A binder for this site on a bacterial putative pre-16S rRNA nuclease has to cover hydrophobic side chains while accommodating the charges around them. The target presents Val106, Ile124, Val127 and Phe128 on its helices and Phe24 and Leu25 on a loop, with Arg109 and Asp135 nearby.

Target sequence: MGKILGLDIGSKRVGVAISDELAFLAHPLKTIPWKGYKLFAREIENLINEHSITRIVVGVPYTLEGNVSQKTGEILRLIEKLRRRFTTIPIIEIDESLSTKRAHDVLHRVGKKPSKKRQQIDQIAAVFILQDYLDSIR

Starting binder, 80 residues: PSFEESVKTVNAVYNIVKRVGGGISKSTLLKLTFALAVMILTSDYGLTDQEVLEAYEEWADRSGLRNEEVIRAQEKMVAQ

Predicted complex (target, then binder):
């Protein structure tokens, strides 16, 4: 039994959450600065090997009408690149229209400084995405 | 922060997650409360994961919100 990664993909940063081996709890892990696909894929490969990852969940921010924005299209293309590189790792898409807003609301209410808030927002958003997935498969 | 202040912080996190969670299940709310408390109390206040778990367990007992399945998983995660 392996662990599951949750990803909140932004233009400047990717928030990462990780599950336990029983796929019950999501926890914050790290924030990856976006420096292009090649470096990002290397970071993902390192996480897969370090944590014995068997599945990746990616938040996809669809509109209420189901339309694909430019950002959503970029995320979907990135997902396809990851599927081609990591052929044995299922990559699951989760519709997550509000996860970043929820993370921002949490940190705003606890009074965090803006600079610390950015990385925590990304990780909290990833936690919301991953926990939602984990709860859906129980 | 004192143990009591840590317990109060867990309670504050719980109430914030409950307010912004938009109808998430009670089990999910408890799981998220711990994950966020760990992030806040370890990064901002220097607690260990074990210290956060102890504050969380005390909070869960006092609030009547203890869930044994969730607590058992949290204990296992903190131990490893």
């Amino acid at each position: 039994m392996g662990k599951i990664l949750g990803l909140d993909i932004g233009s400047k940063r990717v928030g990462v959450a990780i599950s336990d081996e029983l796929a019950f709890l999501a926890h914050p892990l790290k924030t990856i600065p976006w420096k292009g696909y090649k470096l990002f894929a290397r970071e993902i490969e390192n996480l897969i090997n370090e944590h014995s990852i068997t599945r990746i969940v990616v938040g996809v921010p669809y509109t209420l009408e189901g339309n694909v924005s430019q950002k959503t299209g970029e995320i979907l293309r990135l997902i396809e690149k990851l599927r081609r590189r990591f052929t044995t790792i299922p990559i699951i898409e989760i519709d997550e229209s509000l996860s970043t807003k929820r993370a921002h609301d949490v940190l705003h209410r606890v009074g965090k400084k803006p600079s610390k808030k950015r990385q925590q927002i990304d990780q909290i958003a990833a936690v919301f995405i991953l926990q939602d997935y984990l709860d859906s498969i129980r | 922060p004192s143990f009591e202040e840590s317990v109060k912080t867990v309670n504050a996190v719980y109430n914030i997650v409950k307010r912004v969670g938009g109808g998430i299940s009670k089990s999910t709310l408890l799981k998220l409360t711990f994950a966020l408390a760990v992030m806040i109390l370890t990064s901002d206040y220097g607690l260990t994961d074990q210290e956060v778990l102890e504050a969380y367990e005390e909070w869960a007992d006092r609030s009547g919100l203890r869930n044994e399945e969730v607590i058992r998983a949290q204990e296992k995660m903190v131990a490893q």

All structures and binding effects described here were computed, and none was measured. In the starting design, binder helix 2 ran across the centre of the site, helix 1 met the target helix bearing Val106, and helix 4 covered the target's Phe24 loop. Each variant was made from, and compared with, the current lead, initially this design.

Met39Gln was predicted to weaken binding. Met39, on binder helix 2, had rested against target Pro28, Gln120 and Ile124. The variant could not be placed reliably, but a polar amide is plausibly a poor partner for proline and isoleucine.

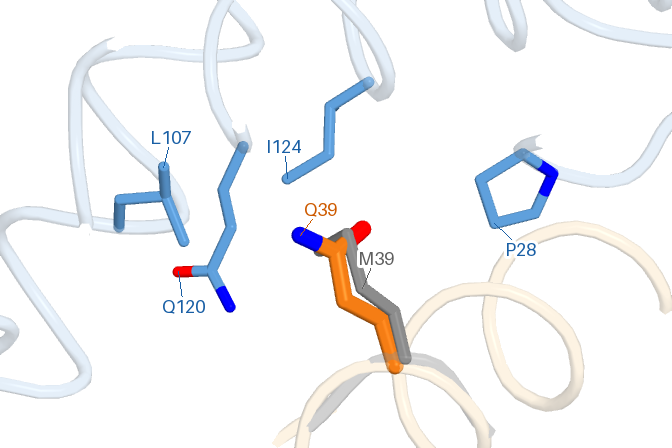
Met39Gln laid onto the earlier pose near target Pro28, Gln120 and Ile124, with the old side chain gray, the new one orange and target residues blue. Dashes in these pictures mark polar contacts in a single prediction; the text follows the consensus of the predictions, so the two can differ.

Glu69Leu ranked lower. On binder helix 4, the glutamate had touched target Phe24 and formed a salt bridge with target Arg138. Leucine cannot make that pairing, although the variant's pose was too uncertain to establish a cause.

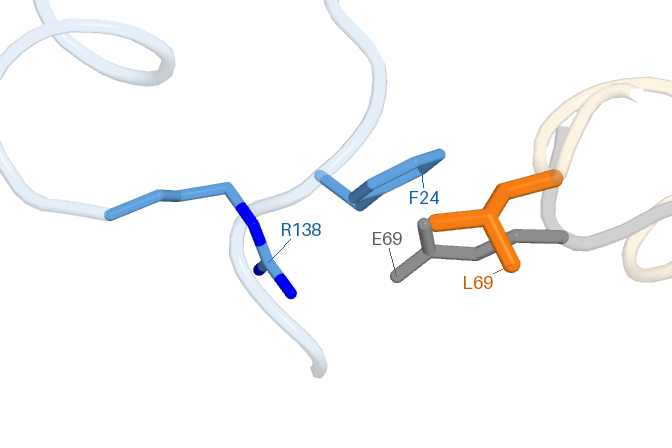
Glu69Leu laid onto the earlier pose, beside target Phe24 and Arg138.

With Met77Arg, predicted affinity decreased. This helix 4 methionine had lain against target Asp20, Leu25 and His27. Arginine might in principle pair with the aspartate, but no dependable pose emerged, and a charge may be costly beside the target's leucine.

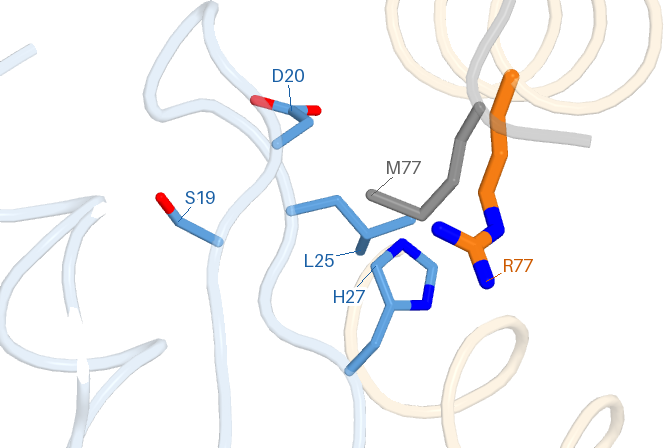
Met77Arg with target Ser19, Asp20, Leu25 and His27.

Glu69Val made the design less likely to bind, by the model, and left its placement uncertain. Like leucine, valine offered a nonpolar surface to target Phe24 but no charge for target Arg138. Together, the two variants suggested that this position preferred a polar side chain.

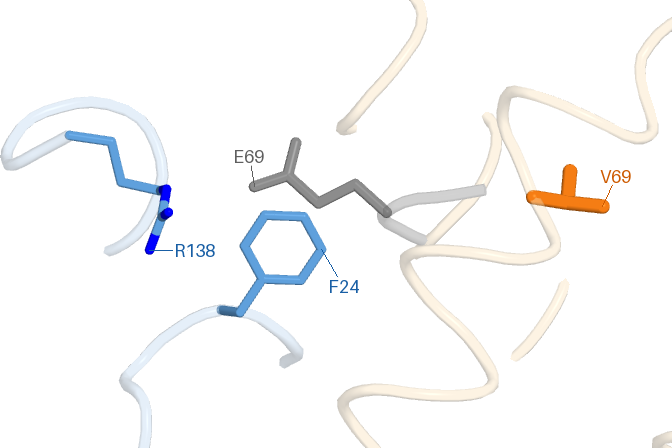
Glu69Val superimposed on the earlier pose, with target Phe24 and Arg138.

Lys31Phe caused the modelled interface to deteriorate. On binder helix 2, lysine had stretched along target Phe24, Leu25 and Gln131 and paired with target Asp135. A rigid ring probably could not replace a flexible chain with a polar tip, though there was no reliable pose to check this against.

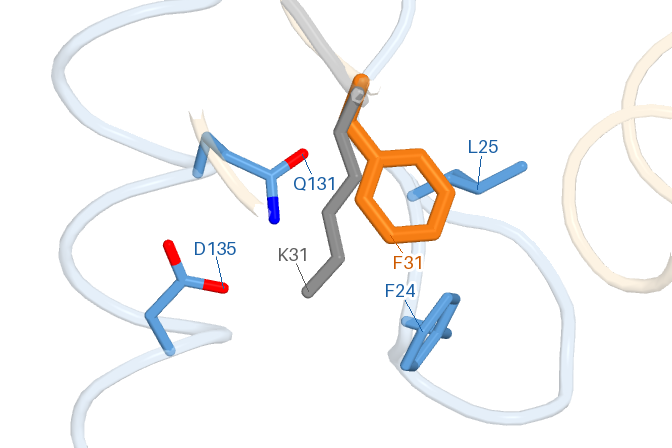
Lys31Phe laid onto the earlier pose among target Phe24, Leu25, Gln131 and Asp135.

Ala73Tyr ranked below the current lead. The helix 4 alanine had sat against target Phe24 and Leu25, where a large ring may not fit. The model did not settle on a binding arrangement, so crowding remained an inference.

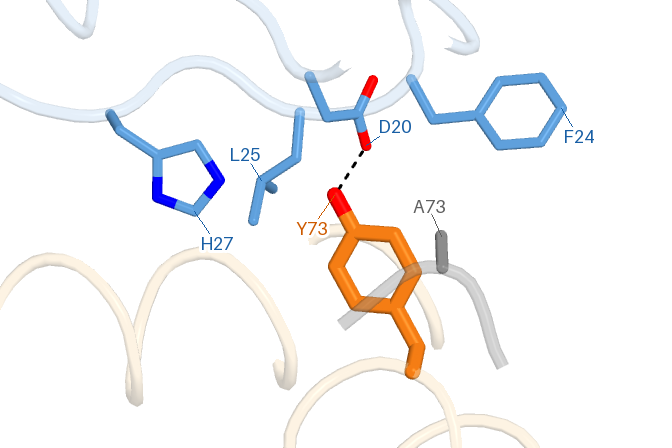
Ala73Tyr with target Asp20, Phe24, Leu25 and His27.

Phe34Arg was expected to weaken binding. The helix 2 phenylalanine had only grazed target His27, and the variant gave no trustworthy pose, so the contacts did not explain the result.

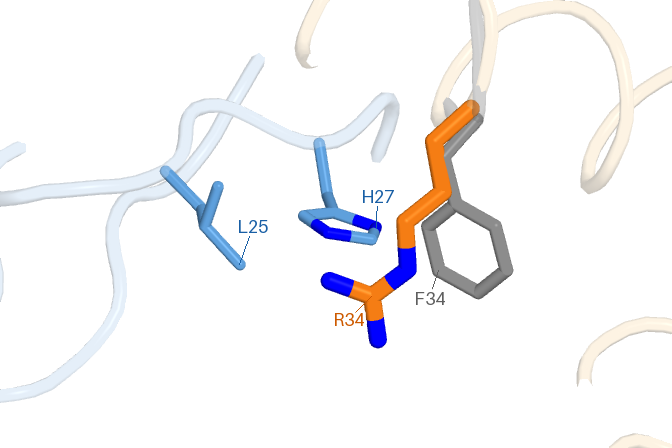
Phe34Arg superimposed on the earlier pose near target Leu25 and His27.

Ile16Ala greatly increased predicted affinity and became the current lead. On binder helix 1, isoleucine had contacted target Val106, Arg109 and Val110, and alanine kept Val106 and Arg109. The gains appeared on binder helix 2, where Leu36 reached target Val127, Met39 reached target Gln123, and Ile40 reached target Leu107. Removing bulk from one helix apparently let its neighbour sit more closely on the target.

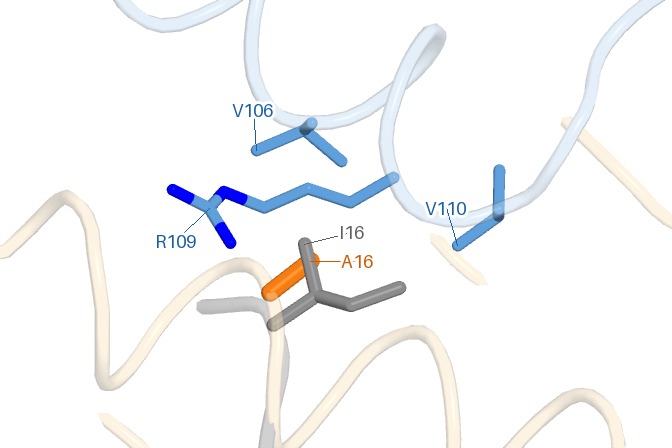
Ile16Ala facing target Val106, Arg109 and Val110.

Leu32Trp, added to the Ala16 design, ranked far lower. Tryptophan at this helix 2 position met target Phe128 and Gln131, as leucine had. Binder Val17 gained contact with target Val106, but binder Thr28 and Leu36 lost their packing against target Asp135 and Val127, respectively. The larger ring may have propped helix 2 away from the surface.

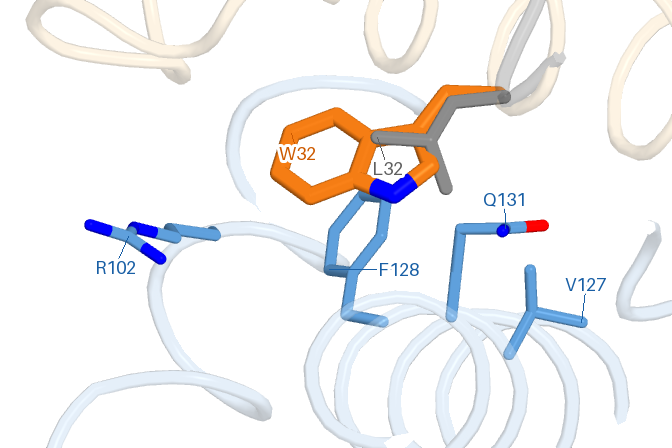
Leu32Trp with target Arg102, Val127, Phe128 and Gln131.

Lys31Arg was predicted to weaken binding sharply. Of the lysine's target partners, arginine kept only Leu25, losing Phe24, Gln131 and the Asp135 salt bridge. The binder shifted and made some new contacts, but its Thr28 lost a hydrogen bond to target Asp135 and its Leu32 left target Phe128. Positive charge alone was evidently insufficient. Lysine's slender shape may fit here better than either a guanidinium group or a phenyl ring.

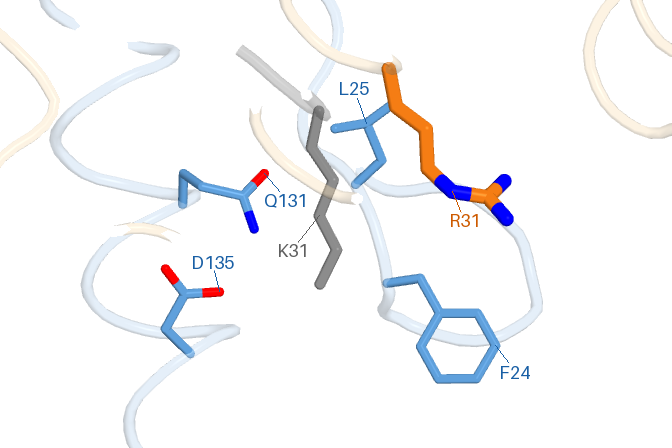
Lys31Arg among target Phe24, Leu25, Gln131 and Asp135.

Val17Thr left predicted affinity essentially unchanged and was not carried forward. This helix 1 residue brushed target Val106 before the edit, and both Val106 and Phe128 afterwards. Such marginal contact probably explained why a hydroxyl could replace a methyl group with little effect.

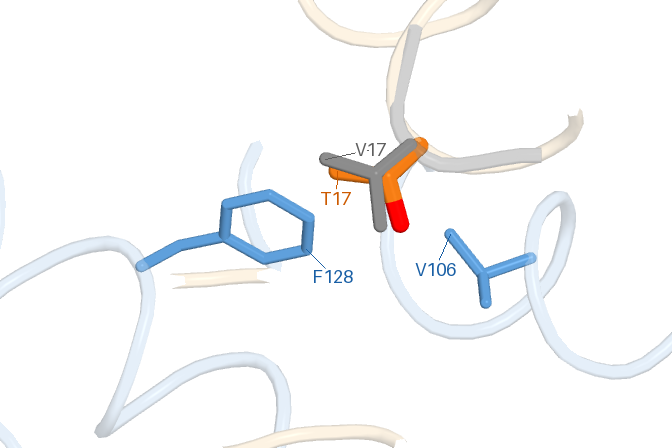
Val17Thr near target Val106 and Phe128.

With Gln74Leu, the modelled interface deteriorated markedly. The helix 4 glutamine had packed against target Leu25, which the new side chain scarcely reached. Binder Leu36, Val38 and Met39 also lost contact with target Val106, His27 and Gln123, respectively. Glutamine's reach may have mattered more than added hydrophobicity, even opposite a nonpolar residue.

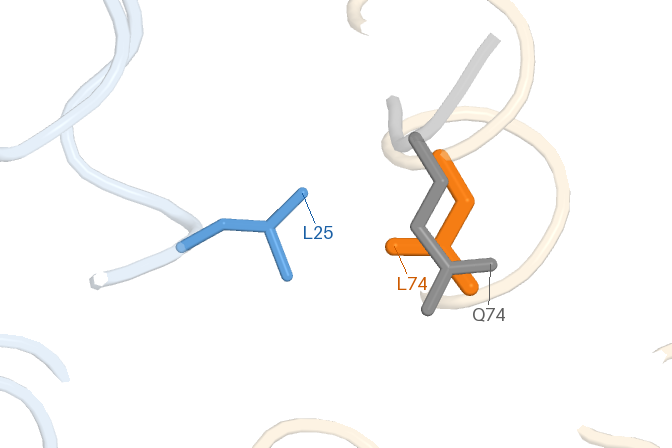
Gln74Leu beside target Leu25.

Leu32Arg made the design much less likely to bind, by the model. Arginine kept contact with target Phe128 and formed a salt bridge with target Asp132, but it left target Gln131 and approached the like charge of target Arg102. As with tryptophan, binder Thr28 and Leu36 lost packing, and here binder Gln74 also parted from target Leu25. Both replacements pointed to a position sized for leucine, with repulsion a possible further cost for arginine.

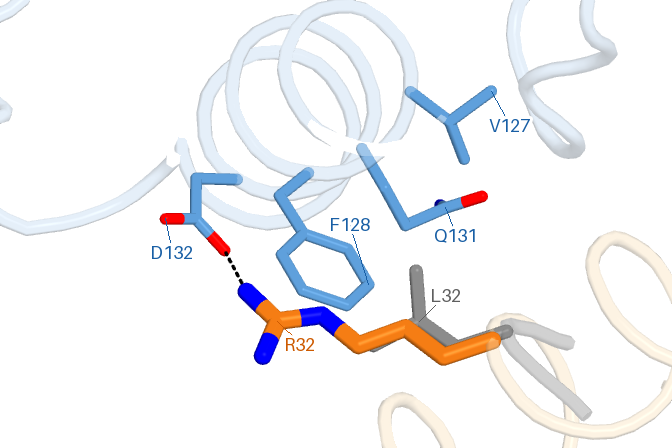
Leu32Arg with target Val127, Phe128, Gln131 and Asp132.

Met39Ile improved the modelled interface and joined Ile16Ala in the current lead. Isoleucine retained the methionine's target partners, Pro28, Gln120, Gln123 and Ile124, while binder Phe34 settled against target His27 and binder Ala35 against target Val127. Binder Lys31 exchanged its salt bridge with target Asp135 for a hydrogen bond to the backbone of target Phe24, and binder Gln74 lost its packing on target Leu25. Unlike glutamine, isoleucine kept the position nonpolar, and its compact shape may have seated helix 2 more snugly.

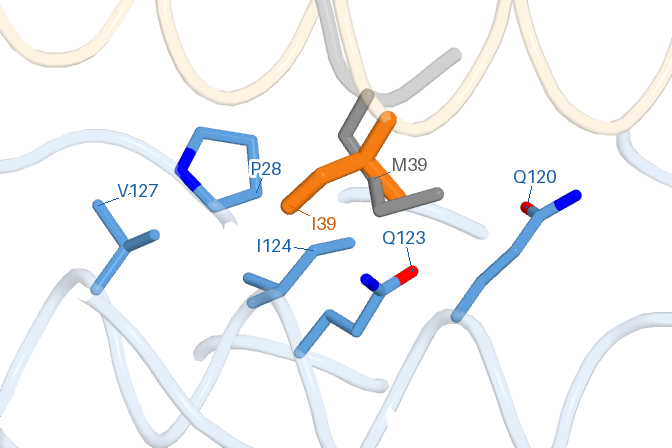
Met39Ile among target Pro28, Gln120, Gln123, Ile124 and Val127.

Ala35Trp produced a large decrease in predicted affinity. The helix 2 alanine had touched target Val127, whereas tryptophan lay against target Leu25, His27 and Pro28 and hydrogen bonded to the backbone of target Ala26. The salt bridge of binder Lys31 returned, but binder Phe34 and Val38 lost target His27, and binder Val20 lost target Val106. The ring seemed to gain its contacts at the expense of the surrounding fit.

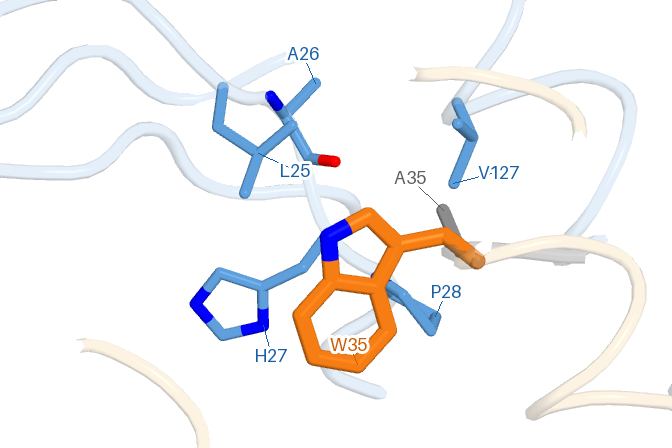
Ala35Trp with target Leu25, Ala26, His27, Pro28 and Val127.

Glu69Gln ranked about level with the current lead and was not retained. Both side chains rested on target Phe24, and the glutamate in this lead no longer paired with target Arg138. Charge therefore appeared dispensable here. The result was consistent with a preference for polarity, although leucine and valine had been tested while the salt bridge was still present.

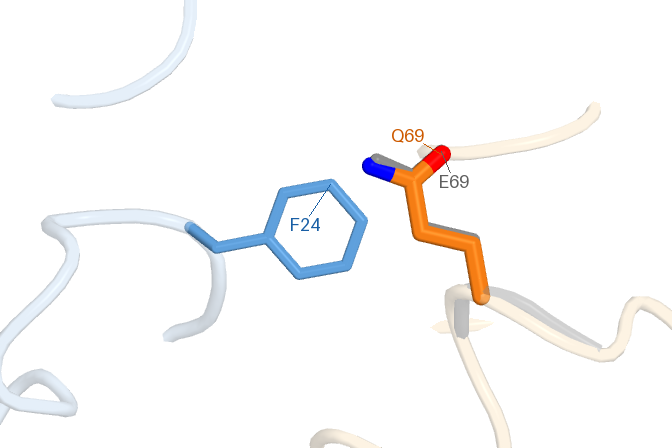
Glu69Gln beside target Phe24.

The best design overall was Ile16Ala/Met39Ile, which ranked far higher than the start and had a confidently predicted interface.

Final binder sequence: PSFEESVKTVNAVYNAVKRVGGGISKSTLLKLTFALAVIILTSDYGLTDQEVLEAYEEWADRSGLRNEEVIRAQEKMVAQ

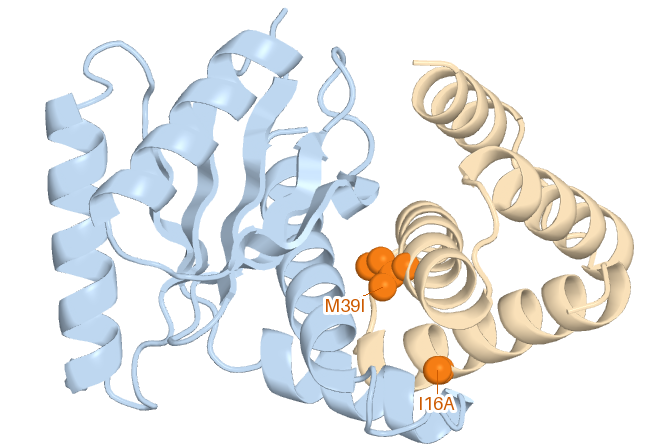
The final complex, with the target pale blue, the binder pale orange and the side chains changed by Ile16Ala/Met39Ile as orange spheres.

For this target, the predictions favor a closely seated central helix with modestly sized nonpolar side chains. Binder Leu32, Ala35, Leu36, Ile39 and Ile40 cover the target surface formed by Pro28, Val106, Leu107, Ile124, Val127 and Phe128, while binder Phe34 and Val38 meet target His27. Polar groups secure the margins: binder Thr28 bonds to target Asp135, binder Lys31 to the target's Phe24 backbone, and binder Ser43 and Asp44 to target Gln120, with Asp44 also pairing with target Lys112.

On the binder's flanking helices, the predictions favor small residues at 16 and 73, glutamate or glutamine at 69, glutamine over leucine at 74, and methionine over arginine at 77. They disfavor large rings at 31, 32, 35 and 73, arginine at 31, 32 and 34, and a polar amide at 39. In these models, a new salt bridge or hydrogen bond did not compensate for disturbed packing along the central helix.